Scientist: The target is the Spx/MgsR family RNA polymerase-binding regulatory protein from Lactococcus garvieae.

Target sequence: MIKIYTTSSASSRKAIDWLVSHNLNFKEINWKSHSMTMEEFFKILSLTEKGISEIISKKCLAYHTFSTSLNNLTLEEVFMCVQAQKALLRVPLIFDEHHLQVGFNSDDIRQFIPREVRKVKRNY

Starting minibinder sequence: SLEEIIREVAEELAEILASQLNIRLSSEEIFAIILSLAQEPEVREEVEEVERGEPSAEARREMRRIFRIYLYEYLLEQSQ

Colleague: All the structures and outcomes here are computed predictions of the interface, not measurements.

Scientist: What does Q20Y+I23M do to the starting binder?

Colleague: Predicted binding is reduced. In helix 1, binder Gln20 hydrogen-bonds to the backbone of target Lys50 and Ile52 and rests against Gly51, Ile52 and Leu70. Binder Ile23, in a loop, has no lasting contact. The mutant cannot be placed reliably. Tyrosine probably cannot reproduce the amide's hydrogen bonds, though neither substitution is tested alone.

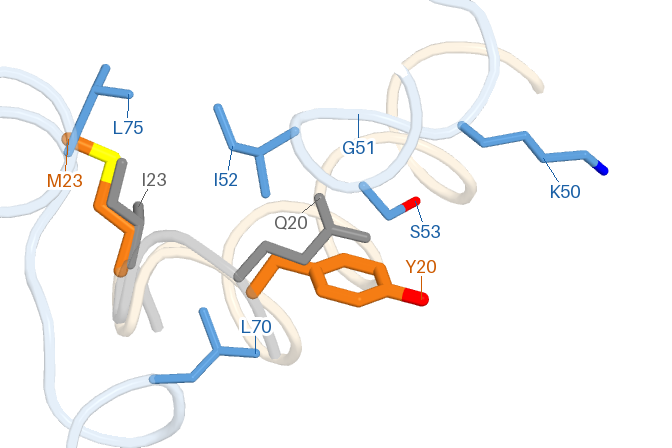
Q20Y+I23M near target Lys50, Gly51, Ile52 and Leu70, with old side chains gray, new ones orange and target residues blue. Dashes in these pictures mark polar contacts in a single prediction; the text goes by what most predictions agree on, which may be fewer bonds.

Scientist: What about R52E, in helix 3?

Colleague: Computed binding stays about the same. Neither arginine nor glutamate here holds a contact with the target, so the charge reversal seems to have little to act on.

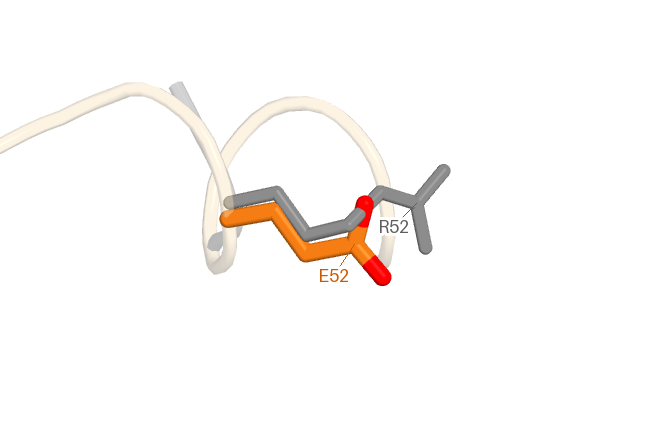
R52E, with the old binder laid onto the new pose and no target residue close enough to draw.

Scientist: And E54L, in the loop after that helix?

Colleague: Predicted binding is essentially unchanged. Binder Glu54 has no steady partner, whereas leucine leans on target Arg115. The added contact brings no evident benefit, and the substitution is not kept.

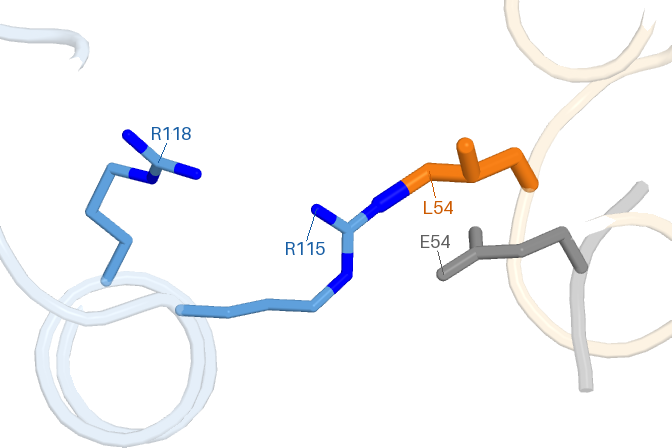
E54L with target Arg115 and Arg118.

Scientist: How does L21Y+R68Y fare?

Colleague: It is expected to be a weaker binder. Binder Leu21, in helix 1, sits against target Leu45 and Leu75. Binder Arg68, in helix 4, hydrogen-bonds to the backbone of target Thr48 and touches Glu49. The mutant's placement is uncertain. Putting a hydroxyl among leucines could be costly, as could giving up the arginine's hydrogen bond.

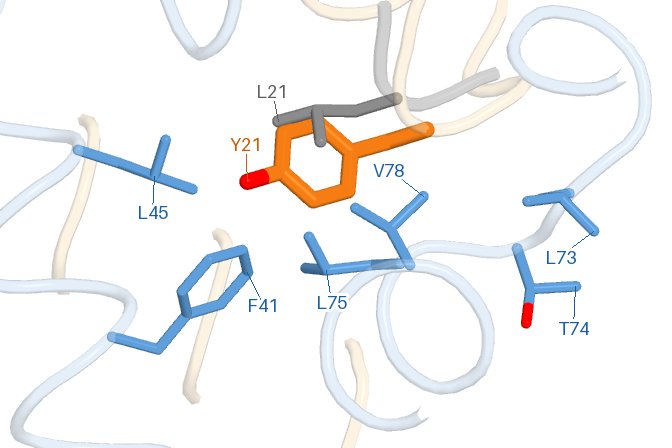
L21Y laid onto the earlier design's pose, near target Leu45, Leu75 and Val78.

Scientist: What happens with E54N?

Colleague: There is no real change in computed binding. Asparagine removes the charge from this binder loop position but, like the glutamate, finds no steady partner on the target.

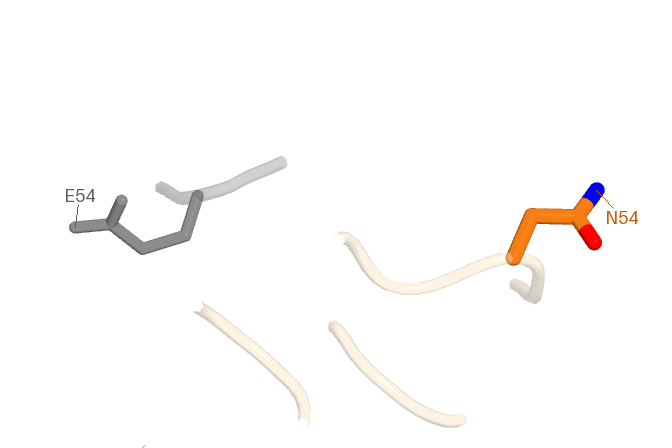
E54N, with the old binder laid onto the new pose and no target residue within drawing range.

Scientist: And N22R+L76A?

Colleague: Computed binding goes down. Binder Asn22, in a loop, only grazes target Asn71 and Leu73, while binder Leu76, in helix 4, lies against target Glu39 and Phe42. No dependable arrangement emerges for the mutant. Alanine may be too small to cover the phenylalanine, but the loop substitution could also contribute.

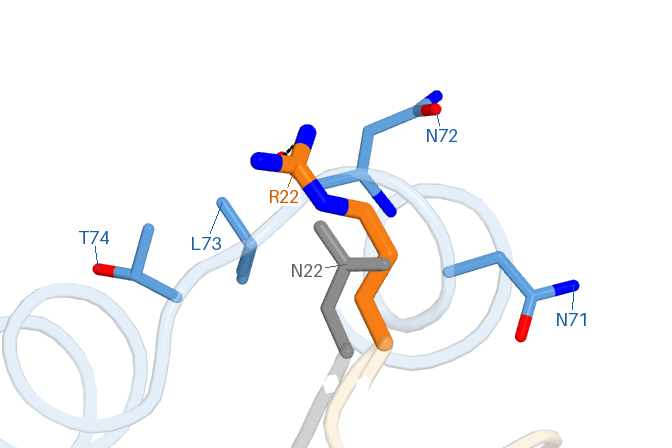
N22R beside target Asn71, Asn72, Leu73 and Thr74.

Scientist: What does G53A+E54P give?

Colleague: It leaves predicted binding about level. Alanine and proline both restrict the backbone, here where helix 3 runs into a loop, but neither binder position engages the target before or after. The starting design remains the running best.

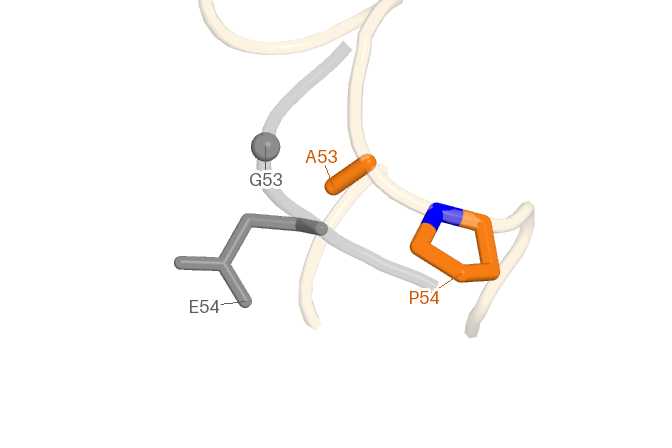
G53A+E54P, with the old binder laid onto the new pose and no target residue near enough to show.

Scientist: How about L21I+R65Y?

Colleague: The prediction is a weaker binder. Isoleucine branches closer to the backbone than binder Leu21, which might spoil the fit against target Leu45 and Leu75. In helix 4, tyrosine replaces binder Arg65, which hydrogen-bonds to the backbone of target His98. With no trustworthy model of the new contacts, either could be responsible.

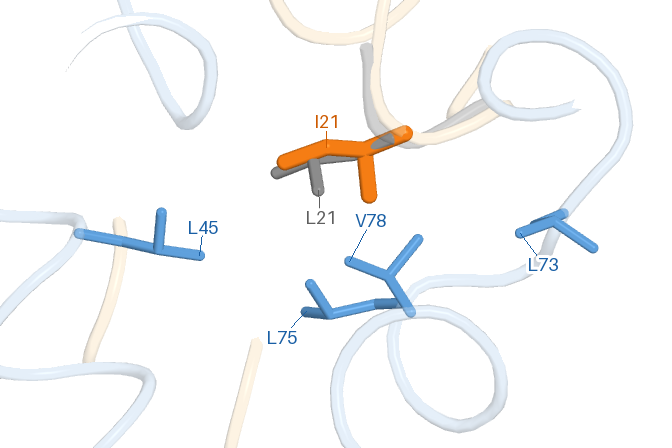
L21I among target Leu45, Leu73, Leu75 and Val78.

Scientist: And R52Q+L76Q?

Colleague: Predicted binding drops, and the mutant has no clear placement. Binder Arg52 has no steady contact and tolerates glutamate, so suspicion falls on position 76. Polar glutamine is plausibly a poor replacement for leucine against target Phe42.

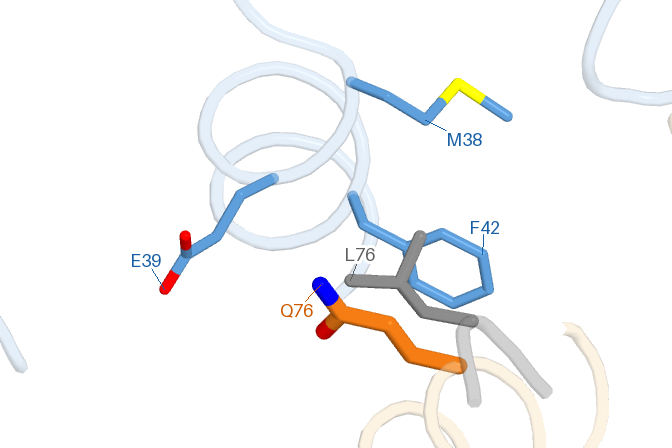
L76Q with target Met38, Glu39 and Phe42.

Scientist: What comes of R68N+L76V?

Colleague: Computed binding falls, leaving the new contacts uncertain. Both binder side chains get shorter. Asparagine may not reach the backbone of target Thr48, and valine may cover less of target Glu39 and Phe42, but the effects cannot be separated.

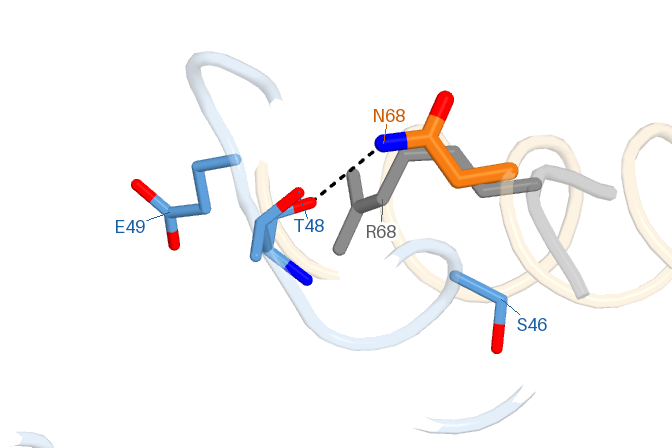
R68N near target Ser46, Thr48 and Glu49.

Scientist: What about N22E?

Colleague: This mutant is expected to bind more weakly, and it cannot be positioned with confidence. Binder Asn22 merely brushes target Asn71 and Leu73, so its contacts do not explain the result. Asparagine may suit the shape of the loop.

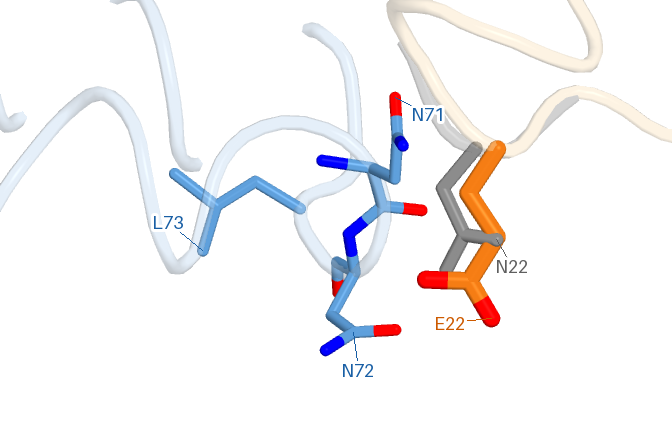
N22E beside target Asn71, Asn72 and Leu73.

Scientist: And L76Y?

Colleague: Predicted binding is greatly improved. Binder Tyr76 keeps the leucine's contacts with target Glu39 and Phe42 and also reaches Met38. Elsewhere, binder Arg65 gains a hydrogen bond to target His99, while binder Tyr72 loses touch with target Phe42. A broad aromatic ring suits methionine and phenylalanine neighbours, and probably covers this patch more fully. This mutant becomes the running best.

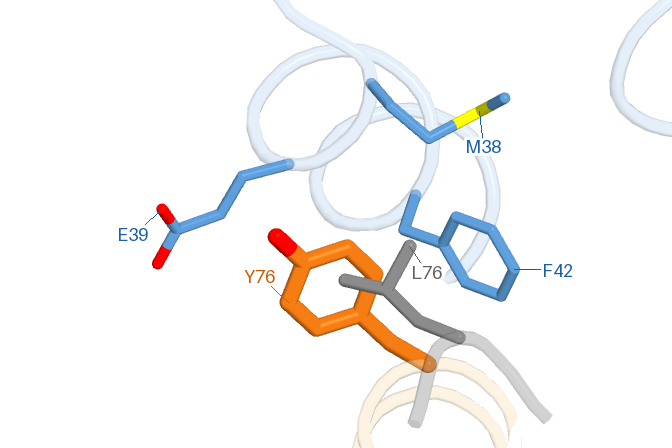
L76Y with target Met38, Glu39 and Phe42.

Scientist: On that background, what does Y72H+Y76V do?

Colleague: Computed binding goes down sharply. Binder Tyr72, in helix 4, lies against target Leu45 and Ser46, and binder Tyr76 covers target Met38, Glu39 and Phe42. With both made smaller, no reliable complex is predicted. Lost packing is the likely cause, though each substitution's share is unknown.

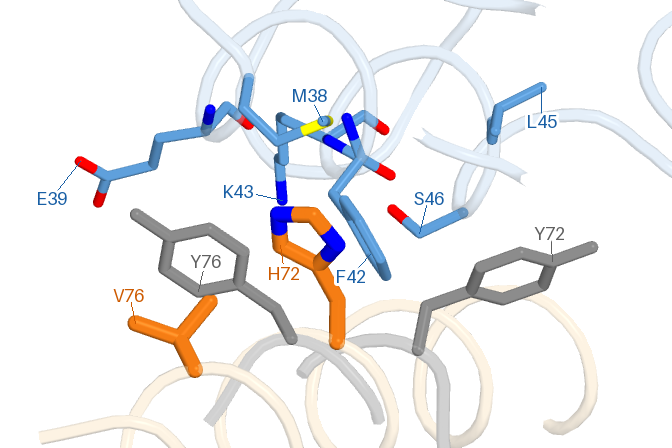
Y72H+Y76V laid onto the earlier design's pose, near target Met38, Phe42, Leu45 and Ser46.

Scientist: How does E73R, in helix 4, turn out?

Colleague: Predicted binding hardly moves. Neither side chain at binder position 73 makes a steady contact. A salt bridge appears between binder Glu62 and target Arg115 without an overall gain, so the running best still carries only L76Y.

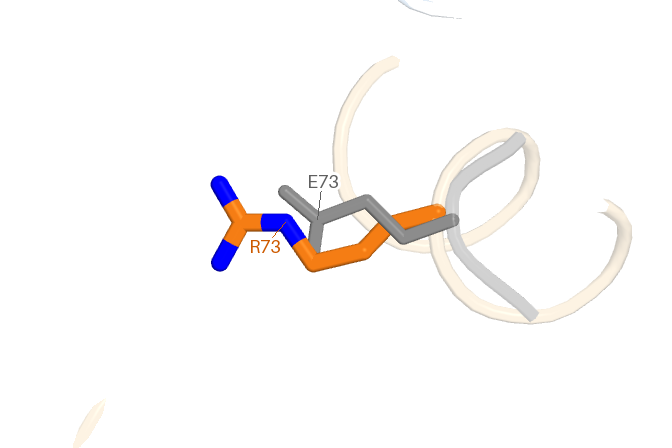
E73R, with no target residue close enough to draw.

Scientist: And L21F+R64K?

Colleague: It is expected to be a stronger binder. Binder Phe21 retains target Leu45 and Leu75 and adds Ile52 and Val78. Binder position 64, in helix 4, has no steady contact either way, and binder Arg65 loses its hydrogen bond to target His99. Fuller filling of a hydrophobic pocket is the likeliest explanation, although L21F is not tested alone. Both substitutions are carried forward.

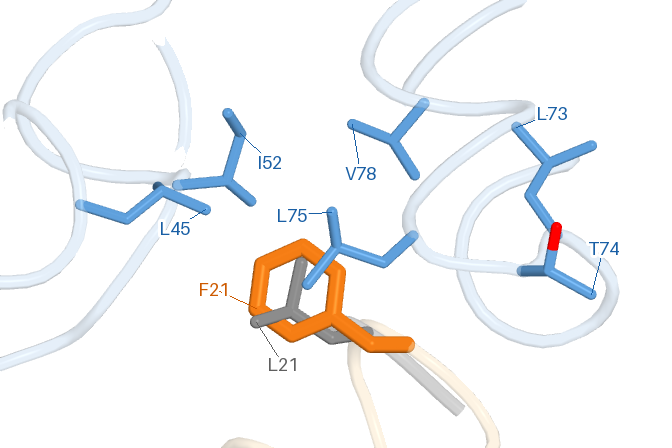
L21F among target Leu45, Ile52, Leu75 and Val78.

Scientist: What happens with N22G+R61A?

Colleague: Predicted binding is greatly reduced. Glycine gives up binder Asn22's faint contact with target Asn71 and Leu73, while binder position 61, in helix 4, has no steady partner before or after. The binder shifts: its Gln20 leaves target Leu70, and its Phe21 trades target Ile52 and Val78 for Phe42. Binder Arg65 and Ile69 pick up target His99 and His98, respectively. A more flexible loop might unsettle the neighbouring pocket contacts, but R61A may matter too.

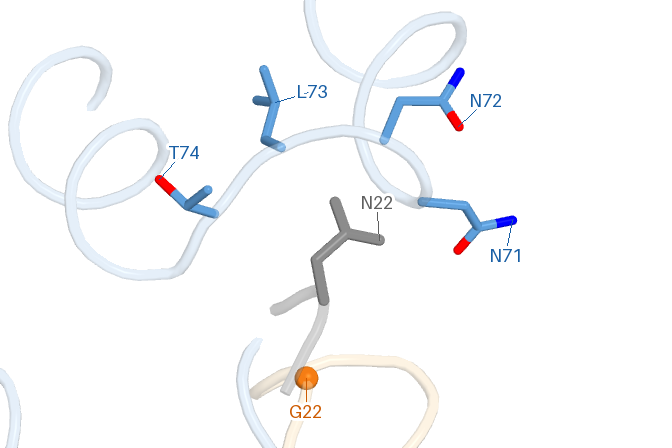
N22G beside target Asn71, Asn72, Leu73 and Thr74.

Scientist: What about E58R+E73R?

Colleague: Computed binding goes up. Binder Arg73 now forms a salt bridge with target Glu39, while binder Arg58, also in helix 4, sits near the like-charged target Arg115. Neither original glutamate has a steady contact. The pose shifts, bringing binder Ile16 against target Gly51 and letting binder Glu62 touch and hydrogen-bond to target His98. Binder Gln20, Phe21 and Arg68 lose target Leu70, Ile52 and Glu49, respectively.

The salt bridge plausibly helps, but E73R alone is neutral on the earlier background, so the gain may depend on the pairing or the altered pose. Both substitutions join the running best.

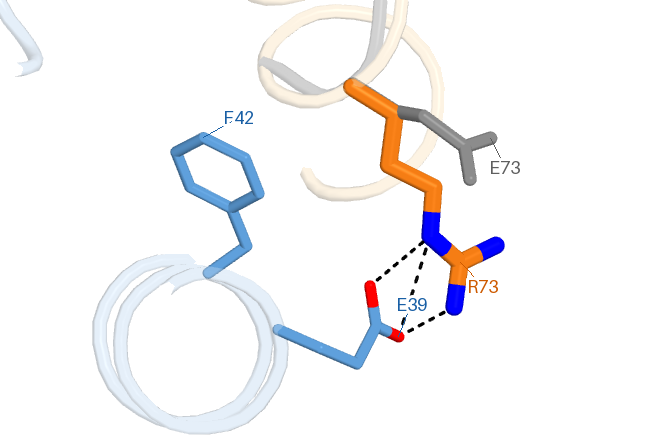
E73R near target Glu39 and Phe42, with the old binder laid onto the new pose.

Scientist: And I16D, in helix 1?

Colleague: A much weaker binder is predicted. Binder Ile16 rests on target Lys50 and Gly51, and the aspartate mutant has no convincing placement. An acid beside a lysine might look attractive, but the isoleucine probably supplies nonpolar packing that a short, charged side chain cannot.

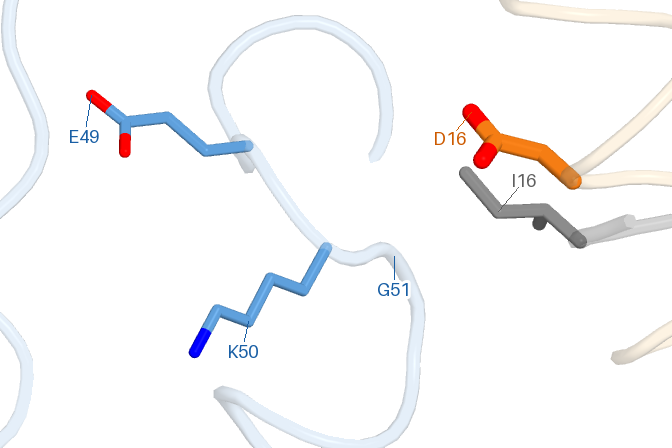
I16D near target Glu49, Lys50 and Gly51.

Scientist: What does R65F do?

Colleague: Predicted binding is about the same. In the running best, binder Arg65 lies along target Ser46 and Leu47 and hydrogen-bonds to the backbone of Glu97. Phenylalanine keeps that packing and adds target Lys43, but loses the hydrogen bond. Binder Ile69 swaps its packing against target Ser46 for a backbone hydrogen bond. Gains and losses appear to cancel, and the substitution is not kept.

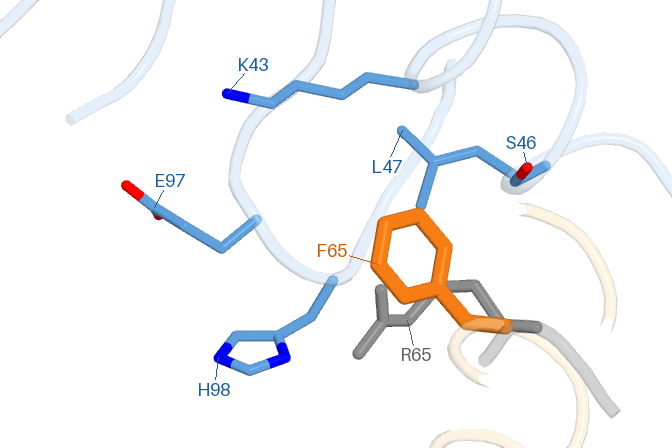
R65F with target Lys43, Ser46, Leu47 and Glu97.

Scientist: Which design is best overall?

Colleague: The one carrying L21F+E58R+R64K+E73R+L76Y. Its interface is confidently modelled, and it is expected to be a far stronger binder than the start.

Final sequence: SLEEIIREVAEELAEILASQFNIRLSSEEIFAIILSLAQEPEVREEVEEVERGEPSARARREMKRIFRIYLYRYLYEQSQ

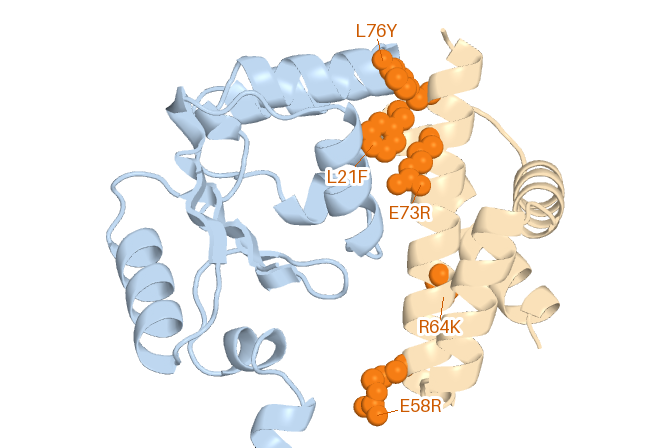
The whole final complex, with the target pale blue, the binder pale orange and side chains that differ from the start as orange spheres.

Scientist: So what does this target want from a binder?

Colleague: The predictions favor hydrophobic packing from helices 1 and 4, supported by hydrogen bonds to the target's backbone. On binder helix 1, that means nonpolar Ile16 against target Lys50 and Gly51, the Gln20 amide bonding to the backbone of target Lys50 and Ile52, and Phe21 among target Leu45, Leu75 and Val78.

On binder helix 4, the clearest preference is tyrosine at 76, over target Met38 and Phe42. Binder Ile69 and Tyr72 add packing around that phenylalanine, binder Arg68 bonds to the backbone of target Ser46 and Thr48, and binder Arg73 pairs with target Glu39. In the final model, binder Glu62 also bonds to target His98 and binder Glu54 pairs with target Arg115, although position 54 tolerates several replacements in the starting design. Binder position 65 accepts arginine or phenylalanine.

The predictions argue against aspartate at binder position 16 and against replacing Asn22, despite its slight contact. They also disfavor alanine, valine or glutamine at 76, tyrosine or isoleucine at 21, and replacing Gln20, Arg68 or Tyr72, though those warnings rest on paired substitutions and are less certain.